# Mutating a minibinder against a pneumococcal acetyltransferase

The target is 2,3,4,5-tetrahydropyridine-2,6-dicarboxylate N-acetyltransferase from Streptococcus pneumoniae serotype 2. The binding site consists mostly of loops and strands, where small hydrophobic residues and exposed backbone lie among polar and charged side chains.

Target sequence: MTATKMNAQEIIQFIANAEKKTSVKVTFEGQLATAVPSSVVKLGNVLFGDWKDVAPLLEGLVENQDYVVEQDARNSAVPLLDKRAINARIEPGAIIRDQVEIGDNAVIMMGAVINIGAEIGAGTMIDMGAILGGRAIVGKNSHVGAGAVLAGVIEPASAEPVRVGDNVLIGANAVVIEGVQIGSGSVVAAGAIVTQDVPENVVVAGVPARIIKEIDAQTQQKTALEDALRTL

The 69-residue binder meets this site with two helices and the loop between them.

Starting binder: SNYTAADQARYDEAYAQYEETDQAEMALQAEMEESGEWTDEQVEELDALIDRAIRLSNEVFELLKKWFQ

In silico complex, binder last:
């Protein structure tokens, strides 16, 4: 992609300046009260637009008799990420805001919530119901476990986002608080609350998390090979 | 493709075993936090669960790499 992703200051301004809309899809029968304004898209018997622009067209029609309204947000300004060209697996129910980068062969599971400005490295798995707050960064080939939370930061622009390195396992329901940096190759146990930076190649556990052992690079390599050889 | 029905079956099994391991980790951590002091036995047990989770997560990743090929 040749376009530059928004930096922290640009994201702040984007949010502050974005027009809040109540986007609707309306399927209808019968005659619309007035001509369709340019702000509303009409395709046959379907209307797409901001509710304030669509509602006047439906005057004289009866809801749930002559038309049905489908809606998902109210006064929302930040669009969802366009997923159509992303070379990754994204499951139904994942909610991904605009200005999120997703590397090749990533997997985003059902119900993951990923806020504006987050970055997800190639091959990384964001598991079911995990939450990546604003500008959170996850490196390559990492696993953010089910229900885990990487705290976000939007303001001020100078605030450090959460950063998770490469080849990291974040266990289910773990929480990483604002600004924490987690070194590559490390493991955060399920349910841990990480309040301090984690060096490379360690295991942390508990509330608050503490180092319980160091990971030998050779041991980690051996475990990956053994798992690969179990393909049956 | 190179990704077989047997691969999918193993993926589903490994993923389920991984989830079960995460639940066991959280249950043990809750006991350890309630006591206020971690025994050597509890730390050893937790470490074993974490090692199992690492192994299962790596297996899931290798199957996903194959799926994307």
């Amino acid at each position: 992609m040749t376009a530059t992703k928004m930096n922290a200051q640009e994201i702040i301004q984007f949010i502050a300046n974005a027009e809040k809309k109540t986007s609707v899809k309306v399927t209808f029968e019968g005659q619309l009260a007035t001509a369709v304004p340019s702000s509303v898209v009409k395709l046959g018997n379907v209307l797409f637009g901001d509710w304030k622009d669509v509602a006047p067209l439906l005057e004289g029609l009866v809801e749930n008799q002559d038309y049905v309204v489908e809606q998902d947000a109210r006064n929302s300004a930040v669009p969802l990420l366009d997923k159509r060209a992303i070379n990754a697996r994204i499951e139904p129910g994942a909610i991904i805001r605009d200005q999120v980068e997703i590397g090749d062969n990533a997997v985003i599971m059902m119900g993951a919530v990923i806020n504006i400005g987050a970055e997800i490295g190639a091959g990384t798995m964001i598991d079911m119901g995990a939450i990546l707050g604003g500008r959170a960064i996850v490196g390559k080939n990492s696993h953010v476990g089910a229900g885990a939370v990487l705290a976000g930061v939007i303001e001020p622009a100078s605030a450090e986002p959460v950063r998770v390195g490469d080849n990291v396992l974040i266990g289910a329901n773990a929480v990483v608080i604002e600004g924490v940096q987690i070194g590559s190759g490390s493991v955060v146990a399920a349910g841990a609350i990480v309040t301090q930076d984690v060096p490379e190649n360690v295991v942390v556990a508990g509330v608050p998390a503490r180092i319980i052992k160091e990971i030998d690079a050779q041991t980690q390599q051996k475990t990956a090979l053994e798992d690969a050889l179990r393909t049956l | 493709s190179n990704y077989t029905a047997a691969d999918q079956a193993r993926y589903d099994e490994a993923y389920a075993q991984y989830e079960e391991t995460d639940q066991a980790e959280m249950a043990l951590q809750a006991e350890m936090e309630e006591s206020g002091e971690w025994t050597d036995e509890q730390v050893e047990e937790l470490d074993a669960l974490i090692d199992r989770a690492i192994r299962l997560s790596n297996e899931v990743f290798e199957l996903l790499k194959k799926w994307f090929q």

All structures and binding outcomes here are computed predictions, and none has been measured. Each round compares a variant with the template, the best design up to that point.

## Round 1: Y15H/E33W/W38E

In the binder's first helix, Y15 lies against target M125, D127 and M128 and hydrogen-bonds to D127, while E33 bonds to the backbone of target V207. W38, in the binder's loop, rests on target A205, G206 and R210.

The triple mutant comes out behind in the prediction. H15 keeps the D127 bond but loses M128, W33 finds no stable partner, and E38 trades its packing for a salt bridge to R210. Lost packing may be the cost, though no single mutation can be blamed.

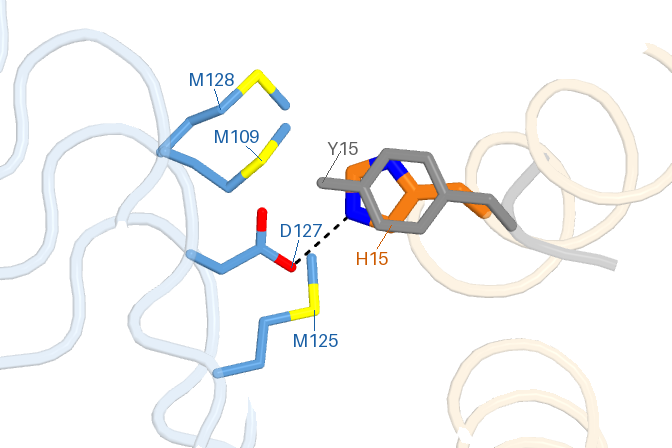
Y15H beside target M109, M125, D127 and M128, with the old side chain gray, the new one orange and target residues blue. Dashes in these pictures mark polar contacts in a single prediction; the text goes by what most predictions agree on, which may be fewer bonds.

## Round 2: M26T

Binder M26, in the first helix, nestles against target loop residues A172, N173, A190 and G191. With threonine here, predicted affinity decreases. T26 only grazes those residues, suggesting that a short, branched side chain cannot span the gap.

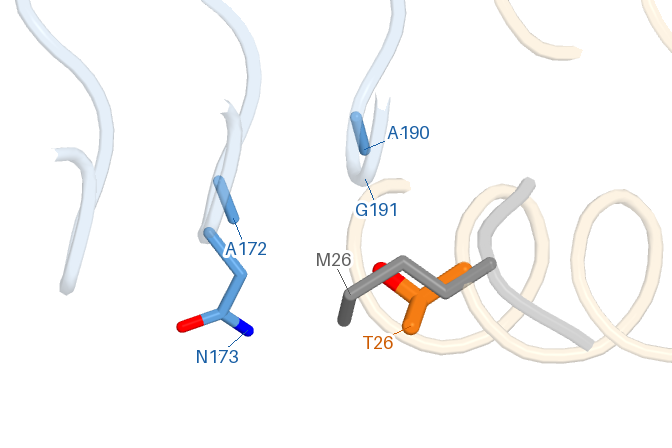
M26T near target A172, N173, A190 and G191.

## Round 3: F68H

At the end of the binder's second helix, F68 covers target A88, R89, N105 and V107. The histidine variant is predicted to bind more weakly. H68 hydrogen-bonds to the side chain and backbone of N105 but lets go of the rest of the patch. Broad contact from a nonpolar ring seems to be worth more than these bonds.

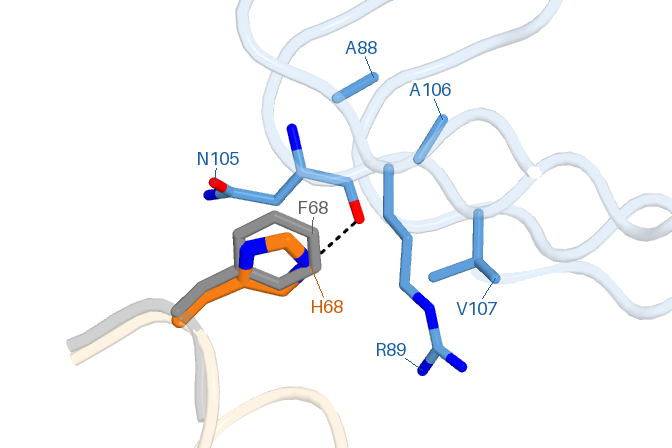
F68H with target A88, R89, N105, A106 and V107.

## Round 4: Y11Q

Y11, in the binder's first helix, only brushes target R89 and M125. Glutamine is predicted to impair binding. Q11 keeps just the faint R89 contact, a change too small to explain the result well.

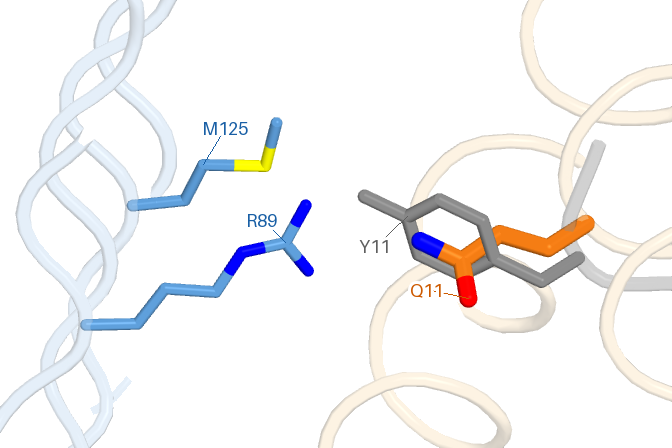
Y11Q near target R89 and M125.

## Round 5: R55E

Binder R55, in the second helix, leans on target T223 and D227, close to the like-charged target R230. Reversing its charge leaves predicted affinity about the same, and the starting design remains the template. E55 makes no lasting target contact, while binder E62 gains a salt bridge to R230, so loss and gain may cancel.

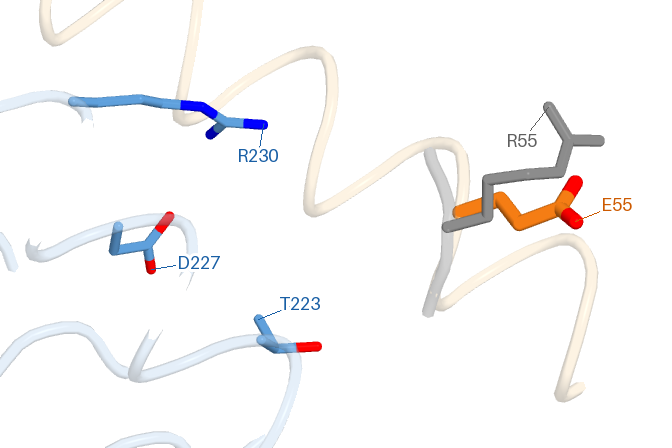
R55E with target T223, D227 and R230.

## Round 6: S57N

S57, in the binder's second helix, hydrogen-bonds to target H143 and touches target L169, both on strands. Predicted affinity increases greatly with asparagine, and this variant becomes the template.

N57 has the same partners, and elsewhere binder D22 gains a hydrogen bond to the backbone of target A172. The longer amide may meet H143 with better geometry, but the contacts alone do not account for so large a gain.

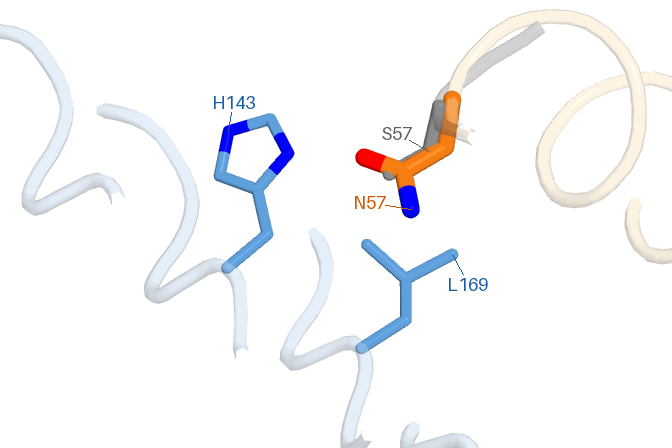
S57N beside target H143 and L169.

## Round 7: E25F

In the first helix, binder E25 sits against target A190 and hydrogen-bonds to its backbone. The phenylalanine variant comes out behind in the prediction.

F25 contacts target A189 and A190 without the hydrogen bond. The binder also shifts, and its Q29 loses bonds to the backbone of target G191 and G206. The bulky ring probably disturbs this polar network.

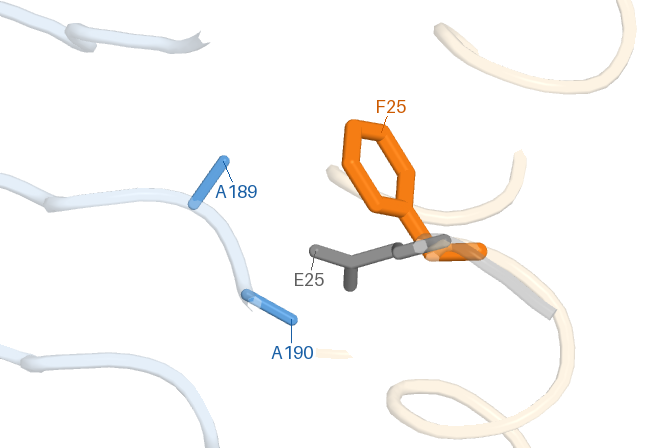
E25F next to target A189 and A190.

## Round 8: M26E

In the current template, binder M26 contacts target N173, A190 and G191. Glutamate is predicted to bind about equally well and is not carried forward. E26 keeps those contacts and adds a hydrogen bond to N173. Set beside M26T, this suggests that reach matters more here than hydrophobicity.

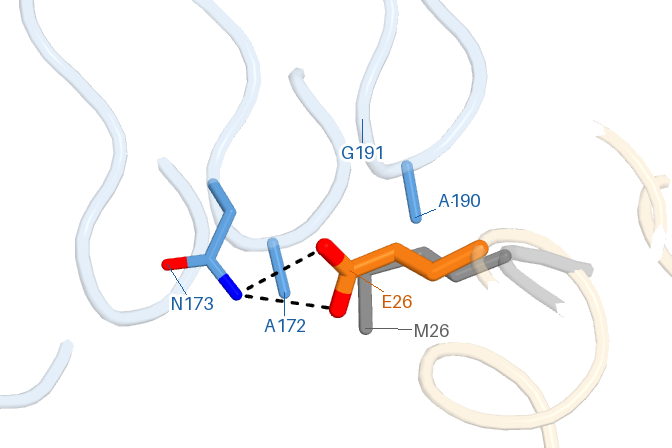
M26E among target A172, N173, A190 and G191.

## Round 9: Y15F/V60W/W67E

Binder Y15 hydrogen-bonds to target D127 and touches M128. In the binder's second helix, V60 has no consistent target contact and W67 lies against target R89.

Together, the mutations are predicted to impair binding severely. F15 keeps its packing but lacks the hydroxyl that bonds to D127, W60 reaches target M125 and H143, and E67 forms a salt bridge with R89. The missing bond, crowding by W60 or loss of the W67 ring could each contribute.

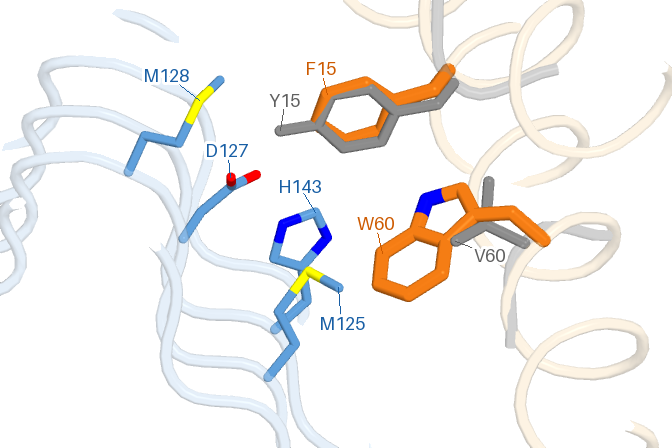
Y15F and V60W with target M125, D127, M128 and H143.

## Round 10: E33L/D47Y/N57Q

All three binder positions make polar contacts: E33 with the backbone of target V207, second-helix D47 through a salt bridge with target K213, and N57 with target H143.

This variant falls far behind in the prediction. It cannot be placed reliably on the target, so its contacts are unknown. Altering several polar anchors at once may be too disruptive, but their effects cannot be separated.

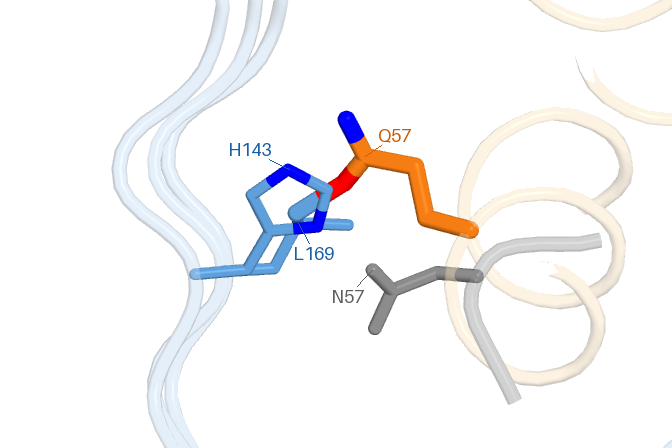
N57Q near target H143 and L169.

## Round 11: E33F

Binder E33, which bonds to the backbone of target V207, now changes alone. Predicted affinity decreases. F33 rests on V207 without that bond, and nearby binder residues Q29 and W38 lose packing against target G206 and A205, respectively. A polar side chain appears to suit this spot, which also fits the combinations containing E33W and E33L.

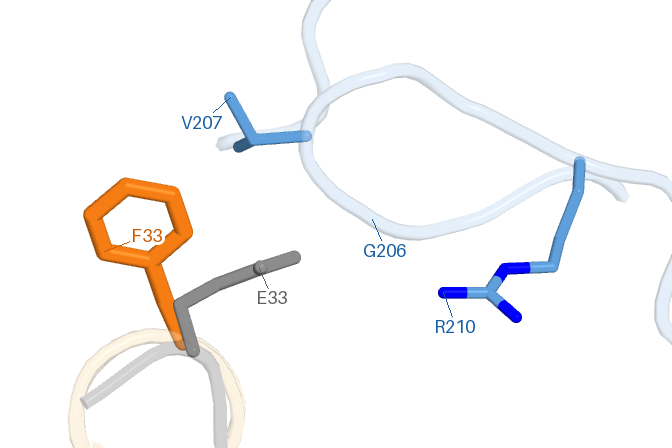
E33F beside target G206, V207 and R210.

## Round 12: F61M

F61, in the binder's second helix, presses against target M125, N141, S142 and H143. The methionine variant is predicted to bind slightly more tightly and becomes the template. M61 retains M125 and H143, and binder L64 now also reaches M125. A flexible side chain may let its neighbours settle better than the rigid ring does.

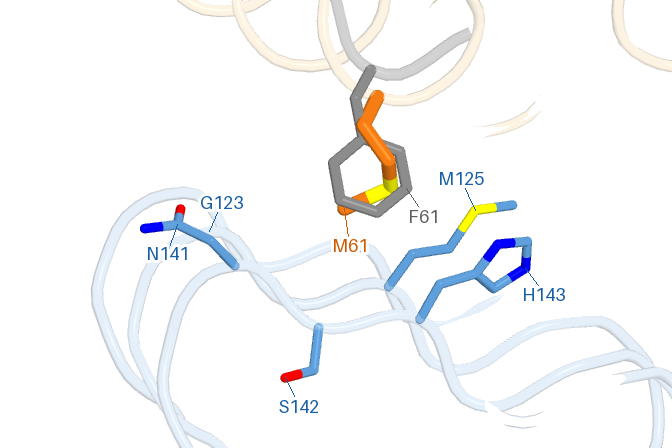
F61M with target G123, M125, N141, S142 and H143.

## Round 13: D22E

Binder D22, in the first helix, touches target A172 and A190 and hydrogen-bonds to the A172 backbone. The prediction is essentially unchanged with glutamate, so the template keeps D22. E22 makes the same contacts, which suggests there is room for either acid.

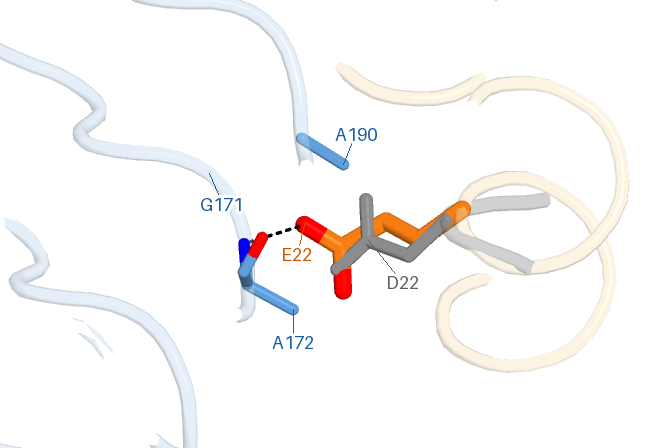
D22E near target G171, A172 and A190.

## Round 14: A14V/D47S/L64N

In the binder, first-helix A14 has no regular target partner, D47 forms a salt bridge with target K213, and second-helix L64 touches target V107 and M125.

The combination comes out slightly ahead in the prediction, and all three mutations are kept. V14 still makes no stable contact, S47 hydrogen-bonds to K213, and N64 holds V107 but loses M125. Binder M61 also picks up target N141. These changes offer no clear explanation, and the gain belongs to the set as a whole.

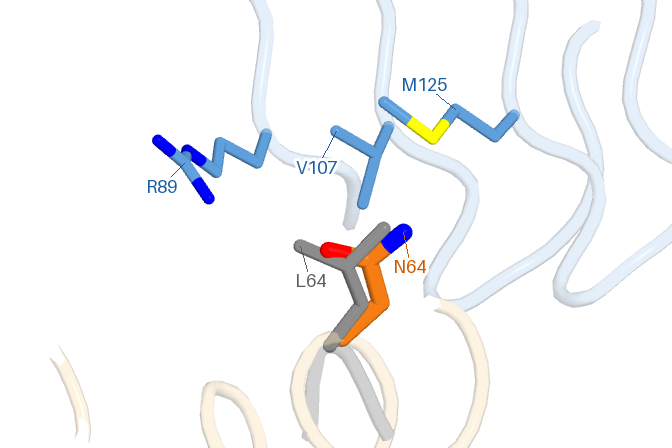
L64N with target R89, V107 and M125.

## The resulting design: A14V/D47S/S57N/F61M/L64N

The best design of the series is the round 14 variant, which is predicted to bind far more tightly than the start and has a confidently modelled interface. S57N provides the largest step.

Final binder: SNYTAADQARYDEVYAQYEETDQAEMALQAEMEESGEWTDEQVEELSALIDRAIRLNNEVMELNKKWFQ

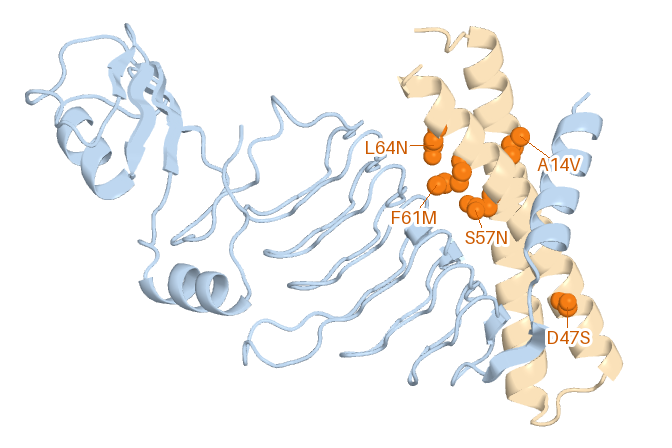
The final complex, with the target pale blue, the binder pale orange and side chains that differ from the start as orange spheres.

## What this target wants from a binder

Along the binder's first helix, the predictions favor polar side chains that bond to exposed target backbone: an acid at 22 for A172, E25 for A190, Q29 for G206 and E33 for V207. Position 26 appears to need length, supplied by either methionine or glutamate. The favored designs also keep binder Y15 bonded to target D127 and W38 against target A205, G206 and R210.

On the second helix, the strongest predicted preference is asparagine over serine at 57, facing target H143. Binder I50 and I54 cover target A189, V203 and V187, while polar residues at 47 and 51 engage target K213. Methionine has a slight edge at 61, and the binder's W67 and F68 rings cover the patch around target R89. Position 55 tolerates either charge.

The predictions disfavor phenylalanine in place of the backbone-binding glutamates at 25 and 33, threonine at 26, histidine at 68 and glutamine at 11. A new hydrogen bond or salt bridge is no guarantee of a predicted gain, especially when aromatic packing is given up for it.